# A nanobody interface on a putative HAD superfamily hydrolase

The surface covered by the nanobody consisted of two helical stretches and an adjoining loop on a putative hydrolase of the HAD superfamily from Actinomycetes. It offered hydrophobic side chains, exposed backbone and several acidic groups.

Target sequence: MTSAPHPPTTPEPGRIKAVCLDIDDTLLDNAASSRLGLRALIGNDAAWPVWRHTTEDHYERYVAGEVDFATMCVERTRAFFAAFGEQISDAEAAAREDYRMAAMQAAWRLFDDALPCLEWMRASGLQLAVITNAPSAYQRKKISHTGLAGAFDSMLISGELGVAKPDPRIFHAACESLDAAPHEVVHVGDRLDTDALGAADAGLHGVWLNRSGTEHAPPDGVSMITSLAELPELLVCDLPFAPEIPAQHAPGDPAPRETTRIGALTR

Starting nanobody: EVQLVESGGGLVQPGRSLTLSCAASGSTISDDIMGWYRQAPGKQRELVAAIGRTRTNYADSVKGRFTISRDNAKNSIYLQMNSLRPEDTALYYCARIADSDTQYDYWGQGTQVTVSS

This is the structural model for those sequences.
């Protein structure tokens, strides 16, 4: 720790045992698929900023428990079309949401950096979990559709638990499911407040995934990366983590970890 | 496919210095996360130093005494070990911990460092 004559050494920090991740706009490019859904619905995406802001406003009410997901979707769609002077019924809004959702779901895909990062973390001996603010069936469908079935040791979904990020209870439930103390767990997500600061406030290591790169310095107490390709260096060089390297079959032989490829595994 | 070859080990007296080298062939390692591990008889393997693109990290037991470095022109990494102690006696391994494109972990054969009078 220090080369100076003591006082007594500080306690050794716990080693990182696990990484938790958000799904939307962390692993899965939800913004791109949502934008394609809007194009399918109205023929173009020129109104994307209005759709995005309308969705954000209404989704906050869902996360706060003020409305259920189906009601949030209907109200969001009514508000969007009302902003352009079109009044529609709840039934018509639901039908438009169904159409938009079908187009969006057909376009779900992972960011290019997601699988390599997940595979590396698994191969390095880390447990993996999801922490996500969404309905259970919806998020489990995303995981299945994008080939991530079996990739995670645990999934913490707000719609199943009745609590949502940044409430520390969802982060602590993730730690308990991984048999790890909060300081042994990293949470990575694209939302500074909900993910990074929420995790840090709960005693985890919070990592803000700032894919847009619009801010260059995180608040004190959290780390920042701009892509998942940067996560291995953060874990190894900035945090108390030592990757497992498999035993070699003979001295000097490489020991590939092909059995840890996420895309090839079904757990 | 990368091949890693360590060299520079030997018998040294306590308090002396030694430089380990790890030369890579078959692939460039300039953007990779590389590390030095060590294993003493009867002990678990431990990571002693790691180097990424711009950052380094060290085990507490070697901090301030050991320095990891990279020379991209020689496709090599080094471990400068100063103020050596008998407890630094171990077989030292170079490893590729990660790159951005592959998930394979590779070890060299190891080079023995023995600190004794």
């Amino acid at each position: 720790m220090t080369s100076a004559p003591h006082p007594p050494t500080t306690p050794e920090p716990g080693r990182i045992k696990a990484v938790c991740l958000d799904i939307d706009d962390t692993l899965l490019d939800n913004a791109a698929s949502s934008r394609l859904g809007l194009r399918a619905l109205i023929g173009n995406d020129a109104a994307w900023p209005v759709w995005r802001h309308t969705t954000e406003d209404h989704y906050e009410r869902y996360v706060a428990g003020e409305v259920d997901f189906a009601t949030m979707c209907v109200e969001r769609t009514r508000a969007f079309f009302a902003a352009f002077g079109e009044q529609i019924s709840d039934a018509e809004a639901a039908a438009r949401e169904d159409y938009r959702m079908a187009a969006m779901q057909a376009a779900w895909r992972l960011f290019d950096d997601a699988l390599p990062c997940l595979e590396w973390m698994r191969a390095s001996g880390l447990q993996l979990a999801v922490i996500t603010n969404a309905p259970s069936a919806y998020q489990r469908k995303k995981i299945s559709h994008t080939g991530l079935a079996g990739a995670f040791d645990s999934m913490l979904i707000s719609g199943e638990l009745g609590v949502a990020k940044p409430d520390p209870r969802i982060f602590h439930a993730a730690c308990e499911s991984l048999d790890a103390a909060p300081h042994e767990v990293v949470h990575v997500g694209d939302r500074l407040d909900t993910d990074a600061l929420g995790a840090a406030d709960a005693g985890l290591h919070g990592v803000w995934l700032n894919r847009s790169g619009t801010e260059h310095a995180p608040p004190d107490g959290v780390s920042m990366i701009t892509s998942l390709a940067e996560l291995p260096e953060l874990l190894v060089c900035d945090l108390p983590f030592a990757p497992e390297i498999p035993a070699q079959h003979a001295p000097g032989d490489p020991a590939p970890r092909e059995t840890t490829r996420i895309g090839a595994l079904t757990r | 496919e990368v091949q890693l070859v360590e060299s520079g080990g030997g018998l040294v007296q306590p308090g002396r210095s030694l430089t380990l080298s790890c030369a890579a062939s078959g692939s460039t390692i300039s953007d990779d996360i590389m590390g030095w591990y060590r294993q003493a008889p009867g002990k678990q393997r431990e990571l002693v130093a790691a180097i990424g693109r711009t950052r380094t990290n060290y085990a507490d037991s070697v901090k301030g005494r050991f320095t990891i470095s990279r020379d991209n022109a020689k496709n090599s990494i080094y471990l400068q070990m100063n103020s050596l102690r008998p407890e630094d006696t171990a077989l030292y391994y170079c490893a590729r911990i990660a790159d951005s494109d592959t998930q394979y972990d590779y070890w060299g054969q190891g080079t023995q460092v023995t600190v004794s009078s």

All structures and changes in binding described here were computed, and none was confirmed by measurement. Residues were numbered sequentially along each chain, not by an antibody scheme.

Initially, CDR1 and CDR2 covered the target's helical segment from Pro232 to Asp238, CDR3 reached target Trp120, and the framework met the target loop around Pro243 and Ile245. Every substitution was made in the current lead, the best nanobody up to that point.

## CDR2 and CDR3 along the helical segments

The first design, p.Arg55Met with p.Asp105Ala, left predicted binding essentially unchanged. Methionine kept arginine's packing against target Glu233, Cys237 and Asp238 and added a backbone hydrogen bond to Glu233, but lost the salt bridges to both acids. Ala105 met target Ile245 and Pro246, whereas aspartate had lacked a steady partner. Gains and losses may have cancelled, and neither substitution was retained.

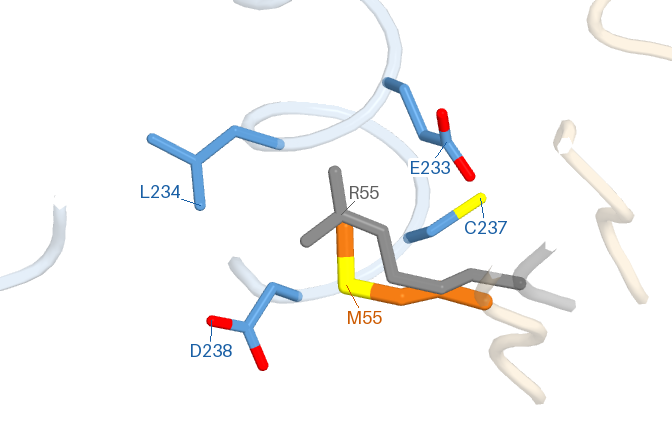
The p.Arg55Met site, with the old side chain in gray, the new one in orange and target Glu233, Cys237 and Asp238 in blue. These views use one predicted model apiece and draw its polar contacts as dashes; only those that persist from model to model count as bonds in the text.

Combining p.Asn57Val with p.Arg96Asn greatly reduced predicted binding. Asn57 had hydrogen-bonded to the backbone of target Val236 and rested against Cys237, while Arg96 had made no steady contact. Valine's side chain cannot form that bond, a plausible cause, although the variant could not be placed reliably.

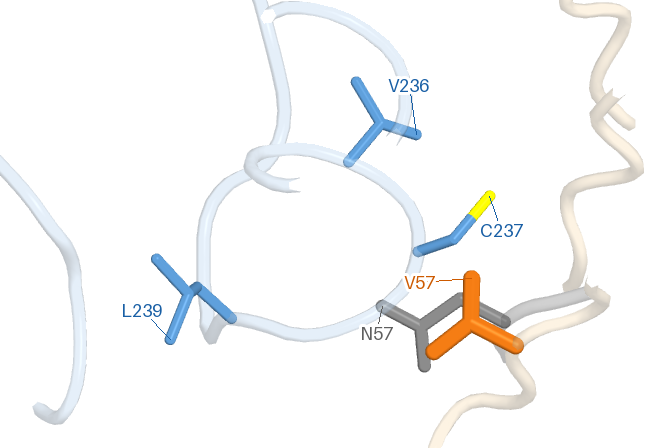
The p.Asn57Val site beside target Val236, Cys237 and Leu239.

With p.Asn57Trp and p.Ile97Leu, predicted binding was reduced, and the binding orientation was uncertain. Tryptophan replaced the small hydrogen-bonding amide with a bulky ring, while leucine reshaped a side chain that had lain against target Trp120, Val236 and Pro243.

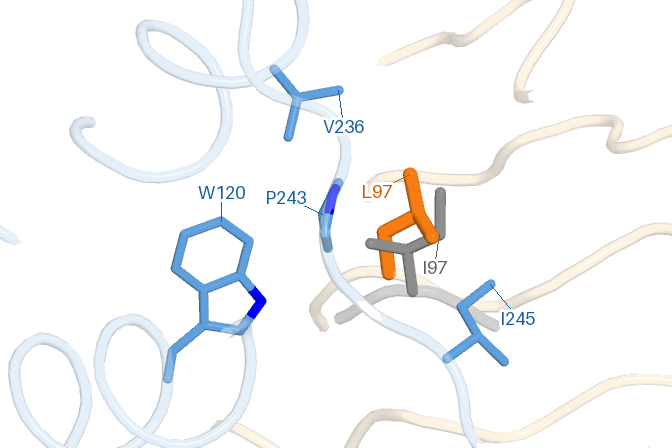
The p.Ile97Leu site among target Trp120, Val236, Pro243 and Ile245.

The pair p.Gly52Pro and p.Thr56Ser sharply reduced predicted binding and yielded no dependable complex. Both original residues had only grazed target Cys237, with glycine also brushing Glu233. Proline restricts the backbone and may have distorted CDR2.

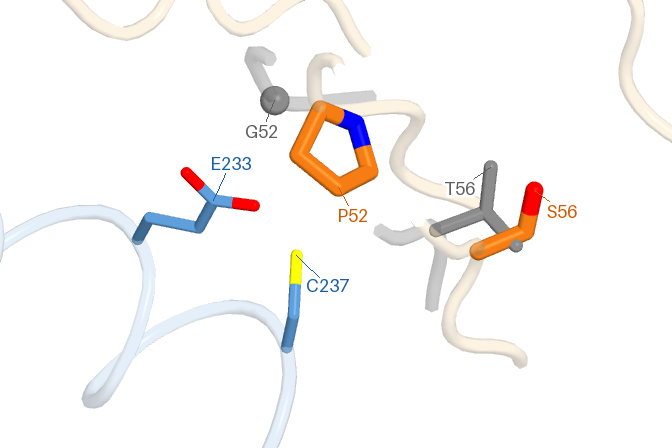
The p.Gly52Pro and p.Thr56Ser sites near target Glu233 and Cys237.

When p.Asn57Val was paired with p.Ile97Val, predicted binding was again greatly reduced. No reliable structure emerged, but the substitutions removed the amide that bonded to target Val236 and shortened a side chain that had packed against target Trp120.

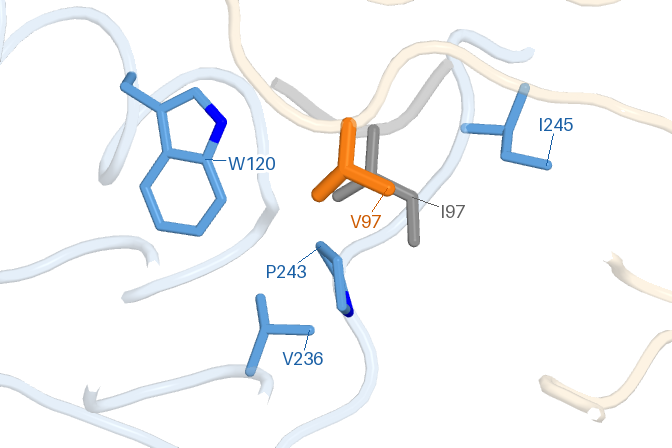
The p.Ile97Val site with target Trp120, Val236, Pro243 and Ile245.

A design carrying p.Arg53Asn and p.Asn57Leu showed strongly reduced predicted binding and no settled orientation. Arg53 had bonded to target Glu233 through its backbone, which asparagine could in principle also do. Loss of the Asn57 amide therefore seemed the likelier cause.

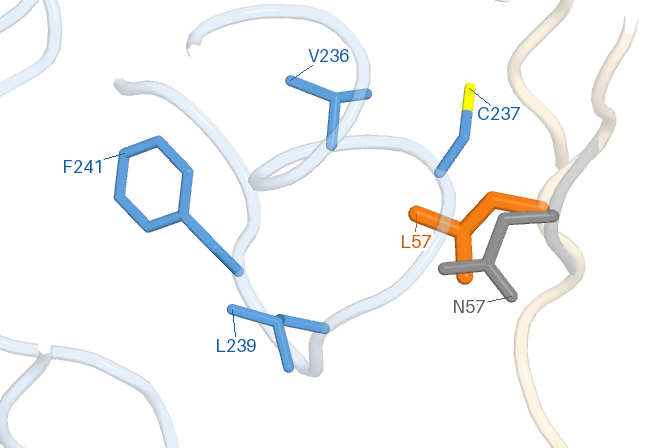
The p.Asn57Leu variant laid onto the earlier pose, beside target Val236, Cys237 and Leu239.

Introducing p.Gly52Asp and p.Gln103Val greatly reduced predicted binding, leaving the complex poorly defined. Gln103 had only skimmed target Pro116, Glu119 and Trp120. Aspartate at binder position 52 may have brought unwelcome bulk and negative charge close to target Glu233.

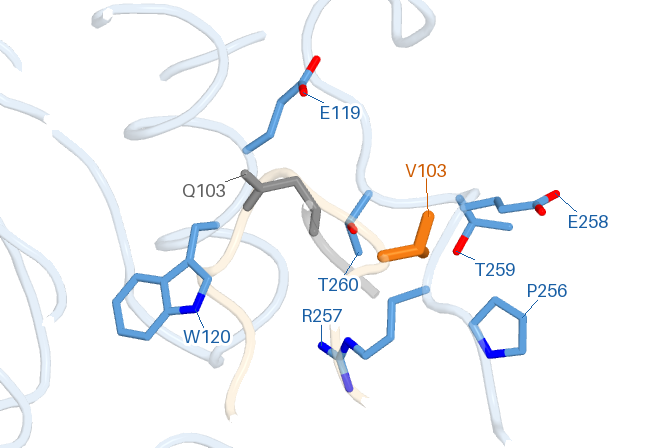
The p.Gln103Val variant laid onto the earlier pose, near target Glu119, Trp120 and Pro256 to Thr260.

Together, p.Ile97Leu and p.Asp105Ile improved predicted binding, and this design became the current lead. In a shifted pose, Leu97 kept the backbone hydrogen bond to target Trp120 and the packing against Pro243, but no longer packed against Trp120 or Val236. Ile105 gained contact with target Ile245, a nonpolar partner probably better suited to isoleucine than to aspartate. Leucine's acceptance here also suggested that Trp57 had been the liability in their earlier pairing.

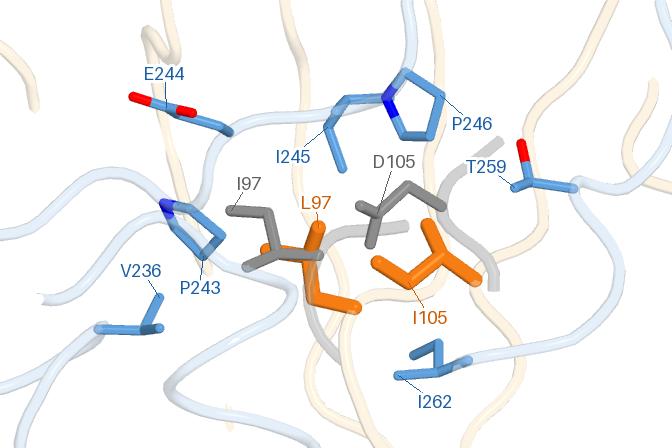
The p.Ile97Leu and p.Asp105Ile sites with target Val236, Pro243, Ile245 and Pro246.

## CDR1 and CDR2 around target Glu233

The substitutions p.Ile33Tyr and p.Thr54Tyr greatly reduced predicted binding relative to the new lead. Ile33 had fitted against target Pro232, Glu233 and Val236, while Thr54 had lightly touched Glu233. Two aromatic rings may have crowded this helix, though no trustworthy pose was available to show it.

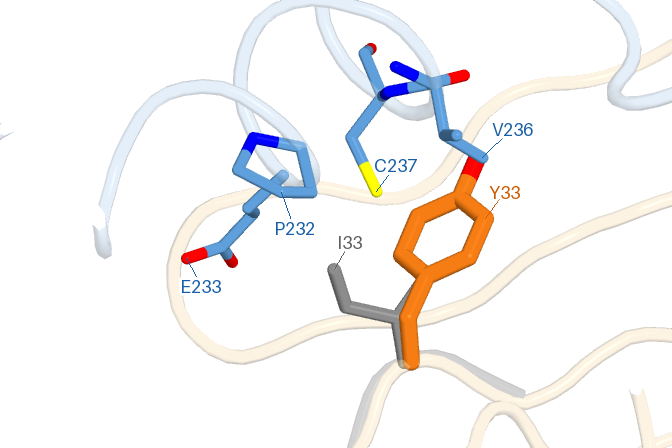
The p.Ile33Tyr variant laid onto the earlier pose, against target Pro232, Glu233 and Val236.

For p.Ile33Asp with p.Arg55Asn, predicted binding was also severely reduced, and placement was uncertain. Aspartate would have put a charge into a largely hydrophobic contact beside target Glu233, and asparagine could not preserve arginine's salt bridge to target Asp238.

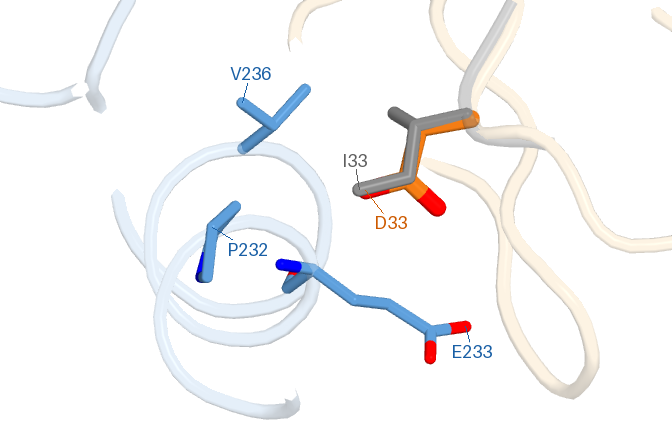
The p.Ile33Asp variant laid onto the earlier pose, with target Pro232, Glu233 and Val236.

## CDR3 and the surface around target Trp120

Pairing p.Ser100Met with p.Asp101Ile improved predicted binding, and both were carried forward. Neither original residue had held a steady contact. The pose shifted, Met100 packed against target Pro116, Cys117, Ala229 and Pro232, and binder Arg55 regained packing against target Glu233. Flexible, nonpolar methionine plausibly suited this patch. Ile101 found no steady partner, but removing its predecessor's charge may also have helped.

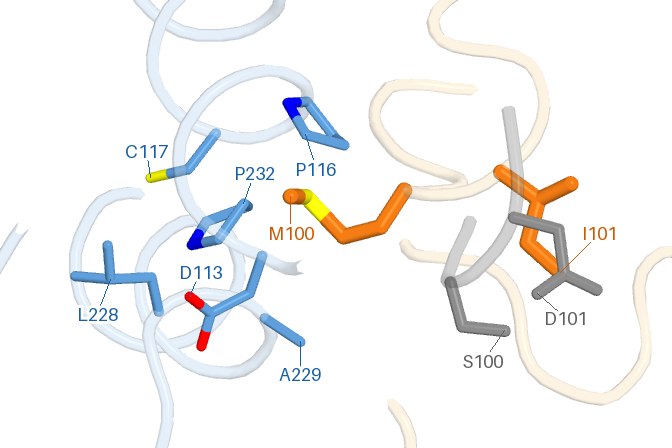
The p.Ser100Met and p.Asp101Ile sites with target Pro116, Cys117, Ala229 and Pro232.

The design with p.Asn57Gln and p.Ala98Val had reduced predicted binding. In the current lead, Asn57 had bonded to the backbone of target Val236 and Cys237, whereas the longer glutamine bonded to Val236 and Leu239. Val98 added target Pro232 to alanine's contact with Trp120. Elsewhere, binder Tyr37 lost its hydrogen bond to target Pro243, and binder Met100 and Trp107 lost target Ala229 and Pro246, respectively. Local gains apparently came at the expense of the wider fit.

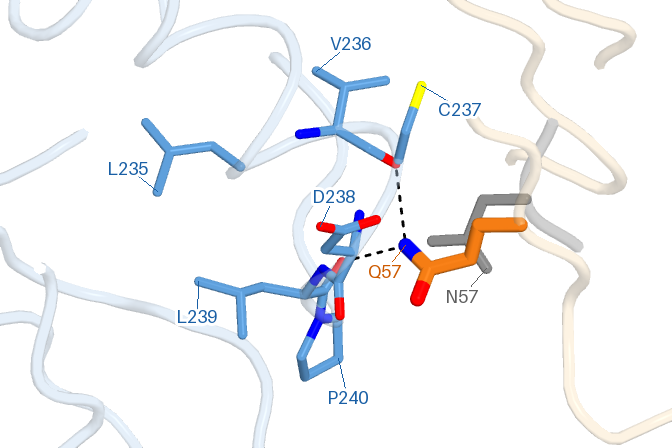
The p.Asn57Gln site along target Val236, Cys237, Asp238 and Leu239.

After p.Arg53Lys and p.Ala98Trp, predicted binding was about the same, and the current lead stayed in place. Lysine preserved the backbone hydrogen bond to target Glu233. Trp98 kept contact with target Trp120 and reached Pro232, and binder Ile105 regained target Ile245. However, binder Met100 lost target Cys117 and Pro232, suggesting that the two large CDR3 side chains competed for one surface.

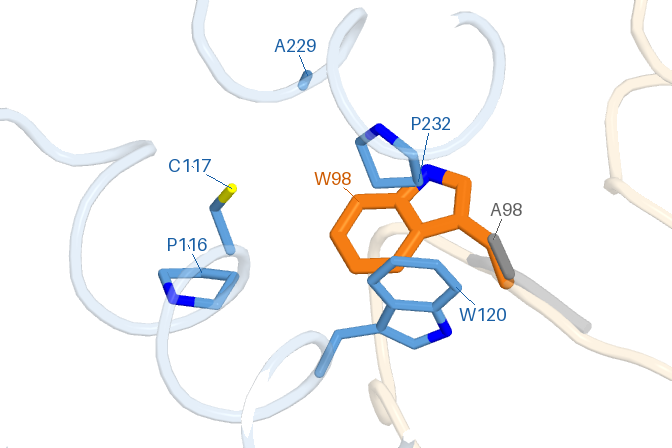
The p.Ala98Trp site among target Cys117, Trp120 and Pro232.

With p.Tyr104Asp and p.Ile105Ser, predicted binding improved, giving a new current lead. Asp104 gave up tyrosine's packing against target Glu258, and Ser105 merely brushed target Gln248, where isoleucine had brushed Ser124, Glu244 and Ile245. These local contacts did not explain the gain, which may have come from the accompanying shift in pose. Binder Met100 now lay against target Trp120 and Ser124. Binder Arg55 gained target Cys237 but lost its packing and salt bridge with Glu233, and binder Arg45 lost contact with target Ile245.

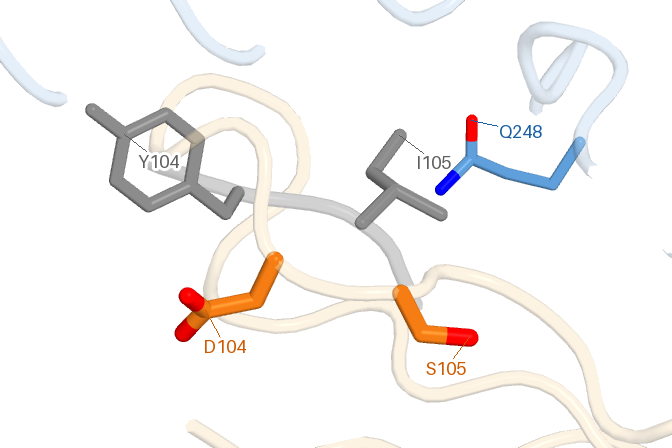
The p.Tyr104Asp and p.Ile105Ser sites near target Gln248, with the old binder laid onto the new pose.

Adding p.Ala95Gly and p.Ala98Ile greatly reduced predicted binding. Glycine lost a faint contact with target Ile245, while isoleucine packed against target Trp120, which alanine had only grazed. The nanobody shifted and gained some contacts, but binder Ile33 and Leu47 lost target Val236 and Ala242, respectively, and binder Tyr37 lost its bond to target Pro243. A branched side chain at position 98 or a looser backbone at 95 could have displaced the framework.

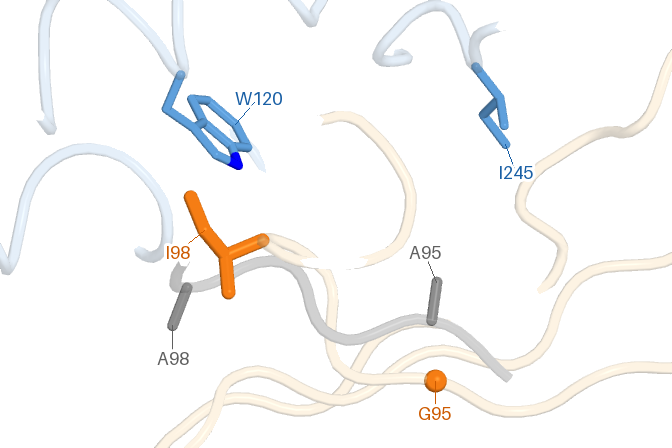
The p.Ala98Ile and p.Ala95Gly sites with target Trp120 and Ile245.

## CDR2 beside target Cys237

The combination of p.Gly52Leu and p.Asn57Ile strongly reduced predicted binding and gave no credible pose. Leucine added bulk where glycine had sat close to target Glu233 and Cys237, and isoleucine lacked the amide that had bonded to target Val236.

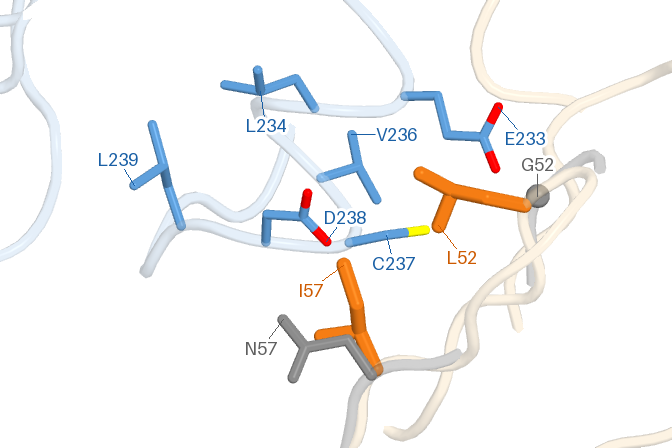
The p.Asn57Ile and p.Gly52Leu variant laid onto the earlier pose, beside target Glu233, Val236 and Cys237.

When p.Gly52Leu accompanied p.Arg55Leu, predicted binding was greatly reduced, with the orientation again unresolved. Leu55 could not maintain the salt bridge to target Asp238. Because methionine had been tolerated there in an earlier background, crowding at binder position 52 seemed the stronger explanation.

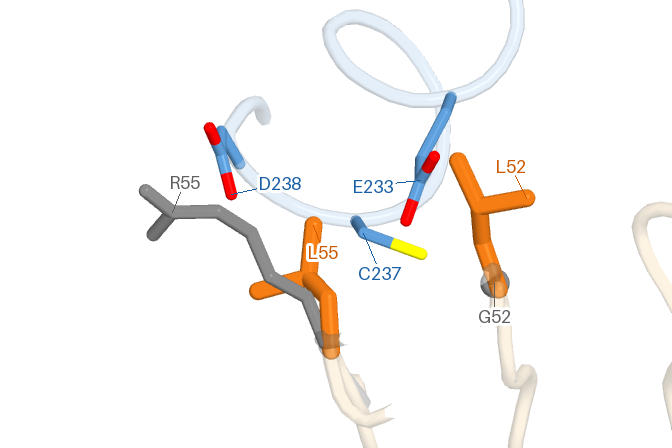
The p.Arg55Leu and p.Gly52Leu variant laid onto the earlier pose, beside target Glu233, Cys237 and Asp238.

## The interface as a whole

The best design carried p.Ile97Leu, p.Ser100Met, p.Asp101Ile, p.Tyr104Asp and p.Asp105Ser relative to the starting nanobody. Its predicted binding was greatly improved, and its interface was modelled with confidence.

Final nanobody: EVQLVESGGGLVQPGRSLTLSCAASGSTISDDIMGWYRQAPGKQRELVAAIGRTRTNYADSVKGRFTISRDNAKNSIYLQMNSLRPEDTALYYCARLADMITQDSYWGQGTQVTVSS

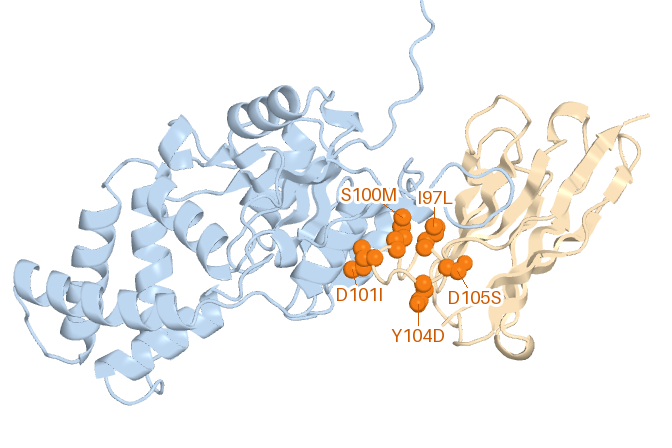
The final complex, with the target in pale blue, the binder in pale orange and side chains that differ from the start as orange spheres.

Because substitutions came in pairs, preferences at individual positions remained inferences. Along the target's Pro232 to Asp238 segment, the predictions favored a binder with aliphatic Ile33, compact Gly52, backbone hydrogen bonds from positions 53 and 54, and the short amide of Asn57. Binder Arg55 supplied a salt bridge, although methionine appeared acceptable.

In CDR3, they favored nonpolar side chains, with Leu97 against target Pro243 and Ile245, Met100 spanning the target's Trp120 helix and that same loop, and Ile101 against target Glu119. Small polar residues suited binder positions 104 and 105, while binder Tyr37, Leu47, Tyr106 and Trp107 covered the target loop. The predictions disfavored designs that replaced binder Gly52 or Asn57, placed an aromatic or acidic residue at position 33, or gained packing at position 98 while losing Tyr37's hydrogen bond to the backbone of target Pro243.